Scientist: The target is polyribonucleotide nucleotidyltransferase from Tephritidae, possibly just one domain: MDLNEKVEQLTNETAELRNEVTQLKESLTKQNQTIIRLIKEQCHLLRKYEENKKDKVLCQQTAKQFLNIFPINSQDDLESAEESINEENKGECTALARALLMPGSFKKNLNKILGSDVILDYNVDGRHNKKRIQDYPKLLDVLFQATTREGWNYKYFLDDLRTGFKCAKNKHFKFNWAQRRKYSEQPTIKIEEVLIPFDNE

The starting design is an 80-residue minibinder: SLRAQFKALAEILYRRAAYVVVLVKESGNRDLLRRMKDIKKRVGAVVEDPDHPDAQPRLVTVAEDMTQVLRDLVAESERQ

The predicted pose of the binder on its target:
Amino acid sequence: MDLNEKVEQLTNETAELRNEVTQLKESLTKQNQTIIRLIKEQCHLLRKYEENKKDKVLCQQTAKQFLNIFPINSQDDLESAEESINEENKGECTALARALLMPGSFKKNLNKILGSDVILDYNVDGRHNKKRIQDYPKLLDVLFQATTREGWNYKYFLDDLRTGFKCAKNKHFKFNWAQRRKYSEQPTIKIEEVLIPFDNE
Amino acid sequence: SLRAQFKALAEILYRRAAYVVVLVKESGNRDLLRRMKDIKKRVGAVVEDPDHPDAQPRLVTVAEDMTQVLRDLVAESERQ
């Protein structure tokens, strides 16, 4: 096979690959659009179900508010969540938190409950110049009840929550480090930025 | 990007599945609850591994299944 035949073959293979990439992009776009359409239909069905359940309209409005409460993204959101939890609604809040966390643990799913800003600004004990998550006892009681299982006690819960903060901070550091490499030819890493993933609660 | 959009859609469906589990549990329908717990597990698997080659068709299928649970829930509420 001479050089001209090899160049033509590679040119044809490249064109075929470009066409396959285009077809894959179109398929992925269509799949995302299908999911969006289904999400919109689900919204309509939920509204219709809530209308049919007149005896539970107020309870369902409360559950919708708590569905939007997680993840908690700021100190203001933490304070609002703590103020809103009461004896009438904490069962529903616990059920939602359990559904968001399970079957995993805080190790995997703390980010379903707390946003990254809260995870970075807080820890369990309030040490190392961090804010103390235990200042929100109603929220913590909800999370304790949501994670309750055989052999569970408050000490194990706090240890699991400490692990959750550590793992969530490590995920955040790995992501930000990777993004910094993308946006910089030579990333500059300060000592404080390196030490953040190694903070213990 | 399409990948970022897909991941966001998976997260939306996970949070919705969690809410529908609570709603179905309150309704007392054990069959719908079993179906929704399975759906939530399947969405969770997509959220944990969104780069899996089967992630997109799996998310479409689970979205369809959740929509059908909601149709069944609405139909039940209309018969009462």

Where do they meet?

Colleague: Binder helices 1 and 3 lie along a target helix, from Lys25 to Asn52. Helices 1 and 2 also reach a patch around target Ala99, Leu100, Lys108 and Lys112. These structures are predictions, and every outcome is inferred from them rather than measured.

Scientist: Binder Lys7, in helix 1, has no stable target contact. Would you expect Lys7Leu to help engagement?

Colleague: No, predicted engagement seems unaffected. Leucine finds no partner either, so the starting design remains the running best.

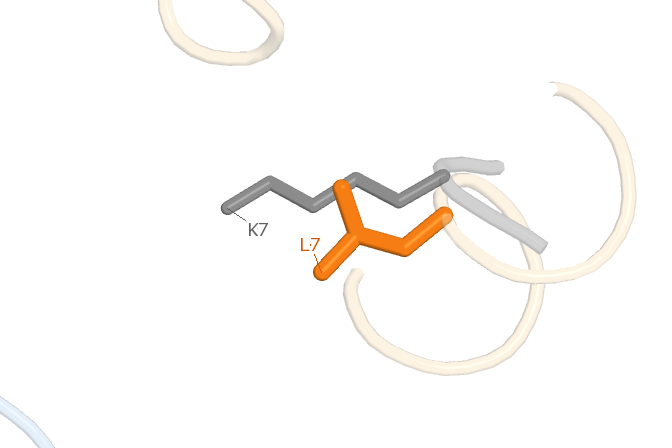
Lys7Leu, with the old side chain gray and the new one orange; target residues, otherwise blue, are too distant to appear. In every panel, a dashed line is a polar contact in that particular model; some don't hold up in repeat predictions, and the text doesn't count them.

Scientist: Binder Lys25, further along helix 1, also lacks a lasting contact. Would Lys25Glu bind any differently?

Colleague: Yes, more strongly in the prediction, and it is carried forward. The glutamate has no steady partner, though binder Ile12 gains target Leu195, Val22 gains target Leu96, and Tyr19 loses target Ala63. Removing a positive charge may help, but no direct contact explains it.

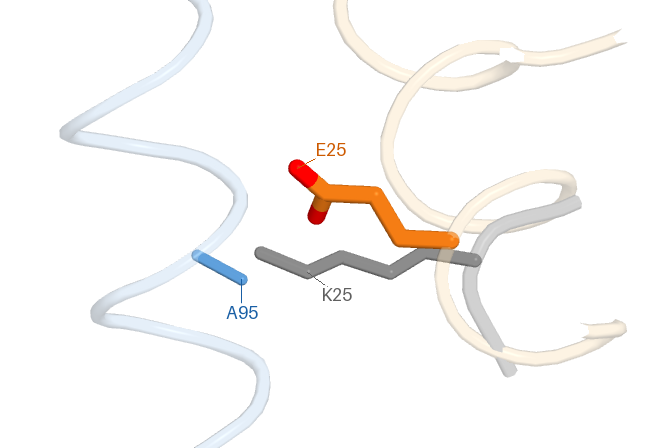
Lys25Glu, with target Ala95.

Scientist: Binder Glu11 now only grazes target Lys112. Would one anticipate Glu11Tyr to bind less well than the running best?

Colleague: Yes, weaker binding is predicted. Tyrosine rests against that lysine, while binder Ile12 trades target Leu195 for Ile189. The added packing perhaps cannot replace a negative charge near the lysine.

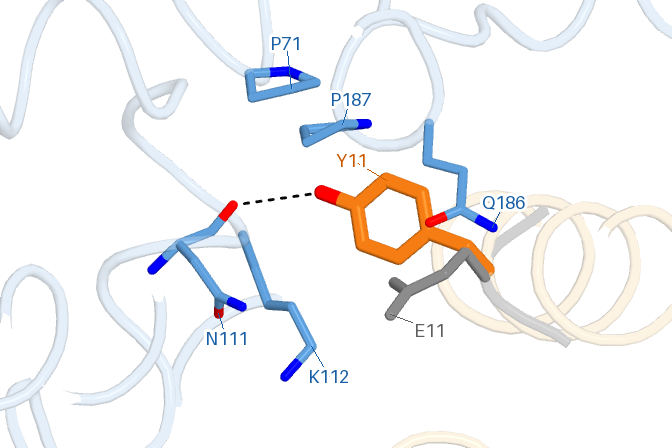
Glu11Tyr, with target Pro71, Asn111 and Lys112.

Scientist: Binder Ala8 just brushes target Ile191. Does Ala8Arg undermine what the running best does well?

Colleague: No, it is predicted to keep pace. Arginine merely skims target Gln186 and Ile191. Mutants that only tie are not kept.

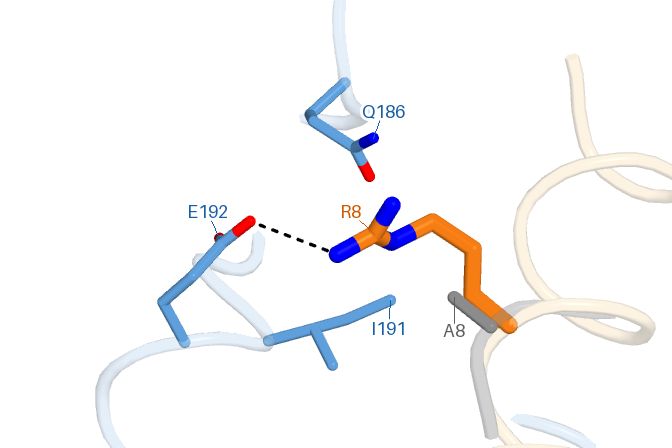
Ala8Arg, with target Gln186, Ile191 and Glu192.

Scientist: Binder Glu25 has no regular partner, and Glu26 sits near the like charge of target Glu92. Would you expect Glu25Gln+Glu26Asp to help?

Colleague: No, modelled engagement is about the same. Neither new residue holds a target contact, while binder Glu48 gains packing against target Lys108. Easing the apparent repulsion brings no net benefit in this pair.

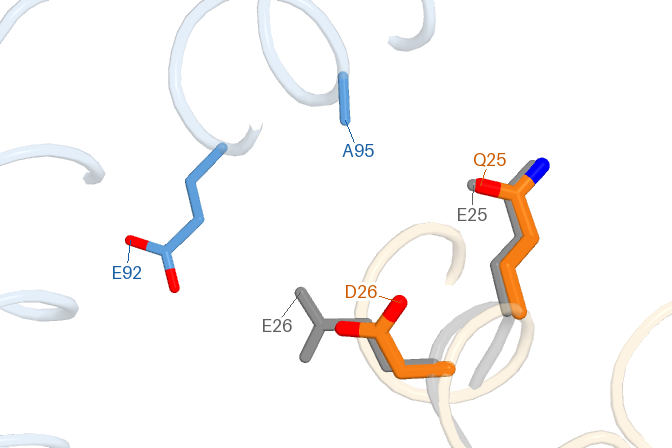
Glu25Gln+Glu26Asp, with target Glu92 and Ala95.

Scientist: Binder Ser27, late in helix 1, lightly touches target Tyr49. Would Ser27Tyr change binding?

Colleague: Yes, it is predicted to bind more weakly, although the new ring lies against target Tyr49. The contacts don't explain the decline.

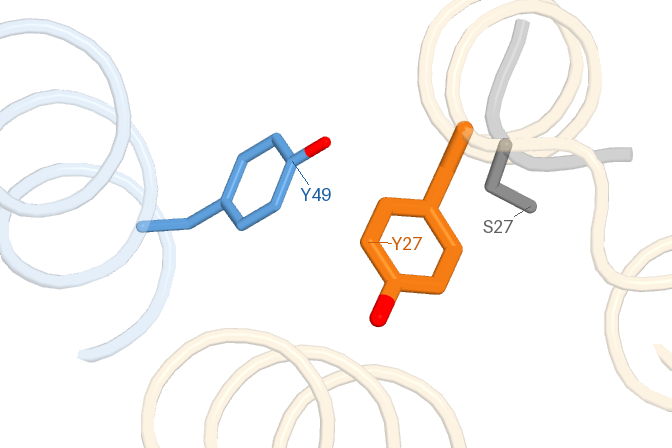
Ser27Tyr, with target Tyr49.

Scientist: Binder Gln5 hydrogen-bonds to target Asn32 and sits against it and Ile191. Would one anticipate poorer binding from Gln5Glu?

Colleague: No, comparable binding is expected. Glutamate loses target Ile191 but keeps the hydrogen bond and packing with Asn32, which may be what matters more.

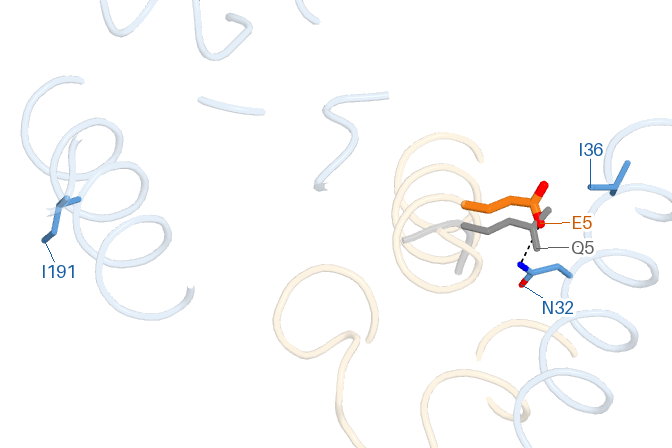
Gln5Glu, with target Asn32, Ile36 and Ile191.

Scientist: Take that glutamine together with binder Ser77, in helix 3, which touches target Tyr49 and hydrogen-bonds to Asn52. Does Gln5Tyr+Ser77Tyr undermine the running best?

Colleague: Yes, the prediction says it does. Binder Tyr5 meets target Asn32, Ile36 and Ile189. Binder Tyr77 meets target Tyr49, Asn52 and Lys53, and bonds to the Asn52 backbone. However, binder positions 2 and 5 lose their hydrogen bonds to target Asn32. That may outweigh the extra packing, though neither mutation is isolated.

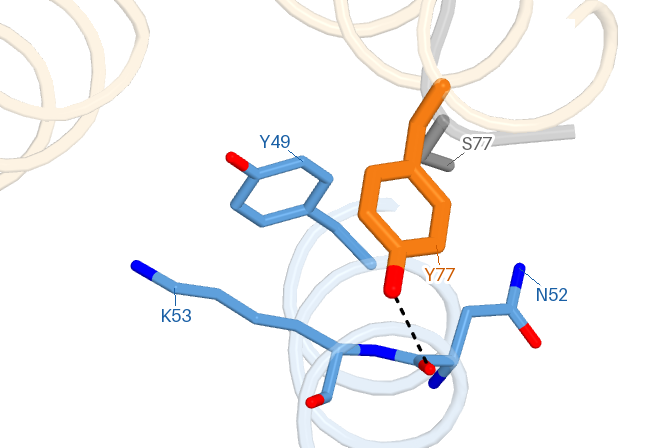
Ser77Tyr, with target Tyr49, Asn52 and Lys53.

Scientist: Binder Arg15 leans on target Pro71, and binder Glu78 forms a salt bridge with target Lys48. Would you expect Arg15Thr+Glu78Leu to help?

Colleague: No, it is predicted to hinder engagement. The binder shifts position, with its Thr15 grazing target Glu92 and its Leu78 against target Asn52. The salt bridge goes, and binder Tyr14 lets go of target Leu100. Either mutation could be responsible.

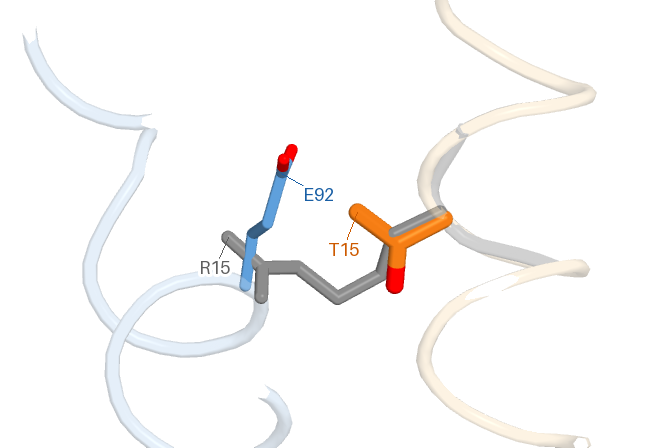
Arg15Thr, with target Glu92 and the old binder overlaid on the new pose.

Scientist: Binder Lys40, in helix 2, rests on target Ala99 and hydrogen-bonds to the backbones of Ala99 and Met102. Would Lys40Gln bind any differently?

Colleague: Yes, predicted binding is stronger, so it joins Lys25Glu in the running best. Glutamine keeps the bond to target Ala99 and packs against Met102. Binder Val21 also reaches target Ala99, though binder Ile12 loses target Leu195. A neutral donor may suit this largely nonpolar patch because it costs less to bury than a charge.

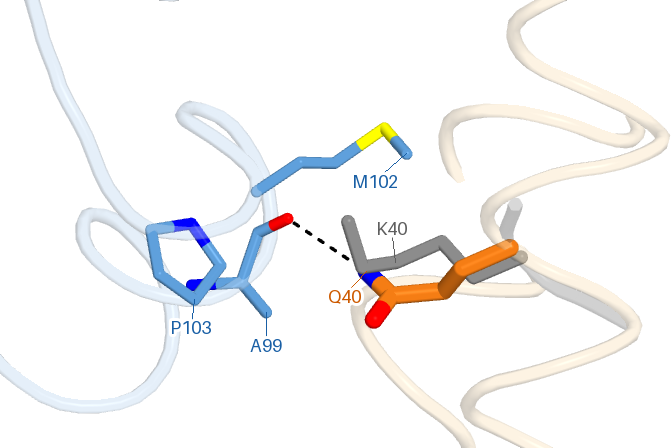
Lys40Gln, with target Ala99, Met102 and Pro103.

Scientist: Binder Arg16 hydrogen-bonds to target Gln42 and the Ile39 backbone, and lies along Gln42 and Leu46. Binder Val22 contacts target Ala95 and Leu96. Would one anticipate Arg16Leu+Val22Gln to bind less well?

Colleague: Yes, weaker binding is expected. Leucine scarcely reaches the arginine's partners, glutamine makes no lasting contact, and binder Tyr14 loses target Leu100 and Lys112. Lost hydrogen bonds and lost packing could both contribute.

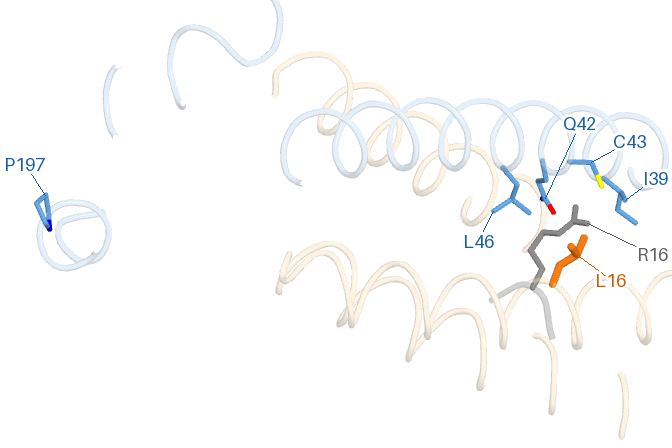
Arg16Leu, with target Ile39, Gln42 and Leu46.

Scientist: Binder Leu2 touches target Lys25 and Thr29, and its backbone bonds to target Asn32. Does Leu2Gln undermine the running best?

Colleague: No, it keeps pace in the prediction. Glutamine contacts target Leu28 and Thr29 and adds a side-chain bond to Asn32. That gain may be offset as binder Gln5 and Ile12 lose packing against target Asn32 and Ile39, respectively.

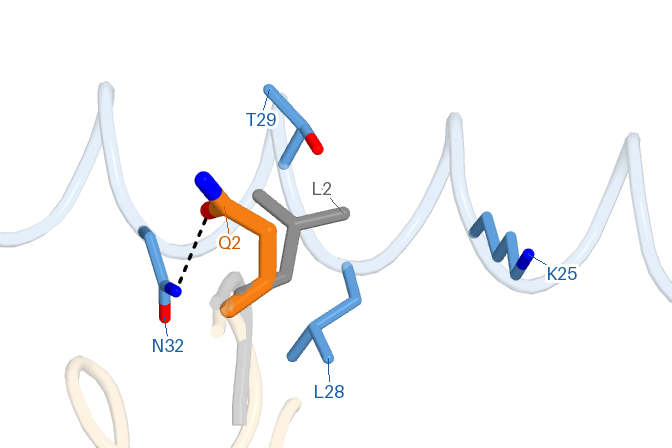
Leu2Gln, with target Lys25, Leu28, Thr29 and Asn32.

Scientist: Back to binder Glu78 and its bridge to target Lys48. Would you expect Glu78Ile to help?

Colleague: No, computed engagement seems unaffected. Isoleucine gives up the bridge and only brushes target Asn52. The bridge therefore looks dispensable, which casts suspicion on Arg15Thr in the earlier pair without proving it responsible.

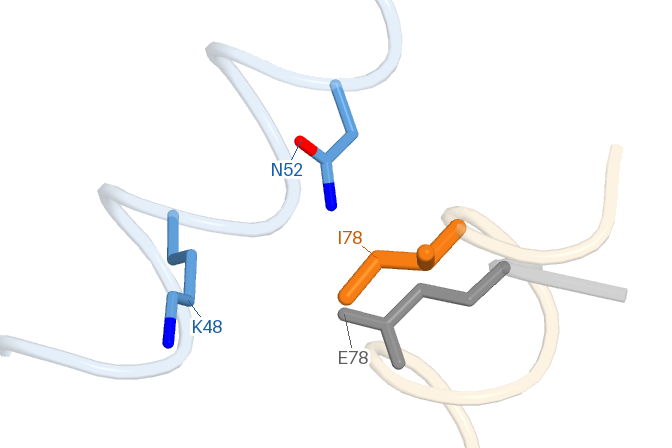
Glu78Ile, with target Lys48 and Asn52.

Scientist: Binder Val21, in helix 1, sits against target Ala99. Would Val21Thr alter binding?

Colleague: No, essentially no difference is predicted. The more polar threonine loses that contact, suggesting it contributes little.

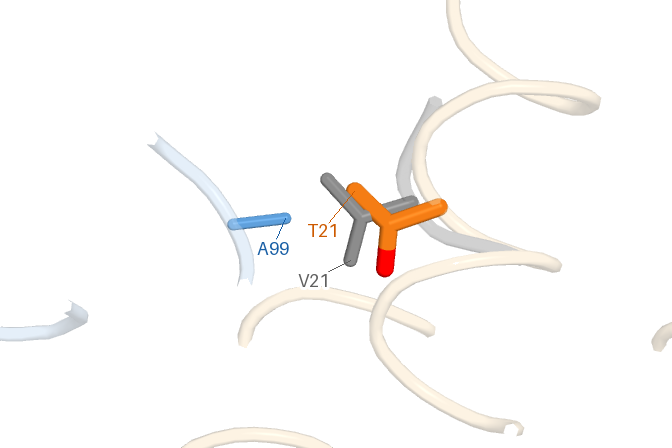
Val21Thr, with target Ala99.

Scientist: Binder Tyr19 contacts target Leu46 and Leu67 and hydrogen-bonds to Glu50. Would one anticipate weaker binding from Tyr19Trp?

Colleague: No, comparable binding is predicted. Tryptophan settles against target Ala63 and Leu67 without the hydrogen bond, and binder Arg16 loses its packing on target Gln42. The larger ring may compensate for those losses.

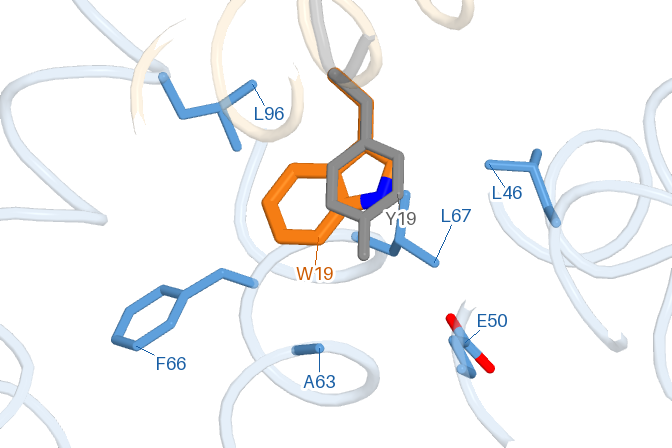
Tyr19Trp, with target Leu46, Glu50, Ala63 and Leu67.

Scientist: Binder Ala18 nestles against target Ala99 and Leu100. Does Ala18Leu undermine that fit?

Colleague: Yes, it is predicted to undermine binding. Leucine keeps those partners and adds target Leu67, and new contacts appear elsewhere, including a bridge from binder Glu25 to target Arg98. But binder Tyr14 loses target Leu100 and Lys112. The extra bulk probably dislodges that tyrosine, one helical turn away.

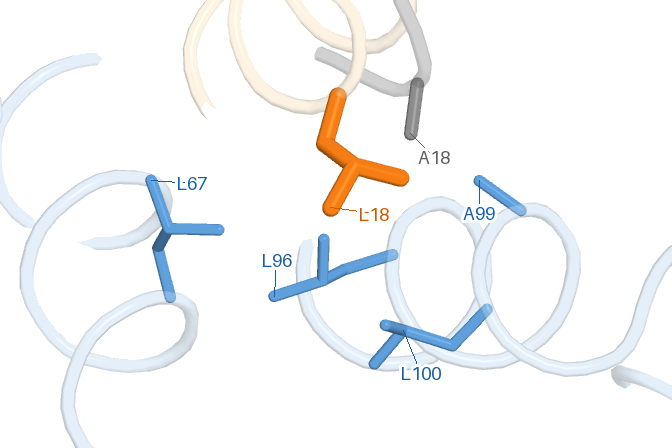
Ala18Leu, with target Leu67, Leu96, Ala99 and Leu100.

Scientist: Binder Arg71, in helix 3, forms a salt bridge with target Glu41 and lies on Leu45. Would you expect Arg71Asp to help?

Colleague: No, it is predicted to hinder engagement severely. Aspartate still touches target Leu45 but puts a negative charge beside Glu41, and binder Tyr19 loses its bond to target Glu50. Turning attraction into repulsion is the likely cause.

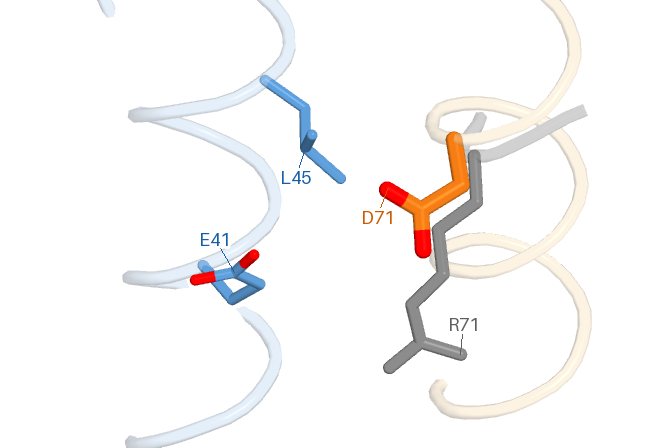
Arg71Asp, with target Glu41 and Leu45.

Scientist: In helix 2, binder Val47 hardly reaches target Lys112, while binder Glu48 forms a salt bridge with target Lys108. Would Val47Glu+Glu48Tyr bind differently from the running best?

Colleague: Yes, more strongly by prediction, and both mutations are kept. Binder Glu47 bridges to target Lys112, and binder Tyr48 lies against target Lys108. Offering one lysine a countercharge and the other a ring plausibly helps, but neither mutation can take the credit alone.

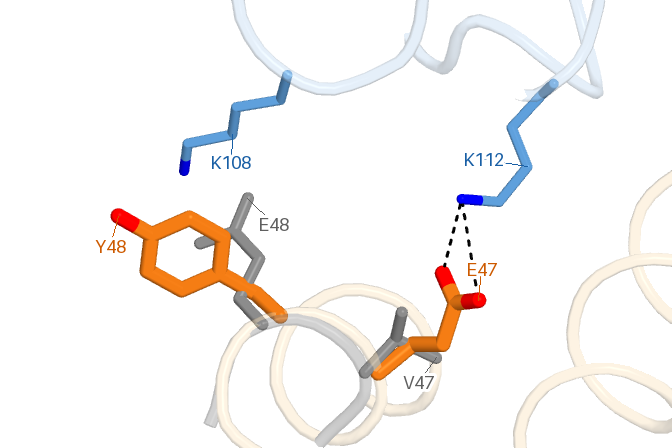
Val47Glu+Glu48Tyr, with target Lys108 and Lys112.

Scientist: Which design ranks best overall?

Colleague: Lys25Glu+Lys40Gln+Val47Glu+Glu48Tyr, which is predicted to bind far better than the start and has a confidently modelled interface. Its sequence is: SLRAQFKALAEILYRRAAYVVVLVEESGNRDLLRRMKDIQKRVGAVEYDPDHPDAQPRLVTVAEDMTQVLRDLVAESERQ

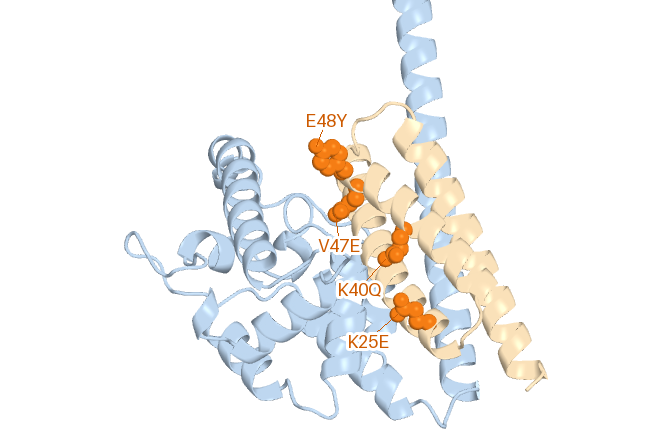
The final complex, with the target pale blue, the binder pale orange and side chains that differ from the start as orange spheres.

Scientist: So what does this target want from a binder?

Colleague: The predictions favor a hydrophobic face along the target's long helix. Binder Leu9, Ile12, Leu13, Leu59 and Val60 cover the region around target Ile35 and Ile39, while binder Leu70, Leu73 and Val74 cover target Leu45, Leu46 and Tyr49. No mutant tests those binder positions. Alongside them, the predictions favor a positive residue at binder position 71, facing target Glu41, and probably the arginines at binder positions 15 and 16 and a nonpolar residue at 22, although those three change only in paired mutations.

At the second patch, they favor a small residue at binder position 18, with binder Tyr14 seated on target Leu100, and a neutral hydrogen-bond donor at binder position 40. An acid at binder 47 together with an aromatic ring at 48 suits the target's lysines, and glutamate is preferred to lysine at binder 25.

They argue most strongly against an acid facing target Glu41. They also caution against adding bulk just to gain contact: tyrosine at binder position 11 or 27 and leucine at 18 each touch the target more, yet each weakens predicted binding.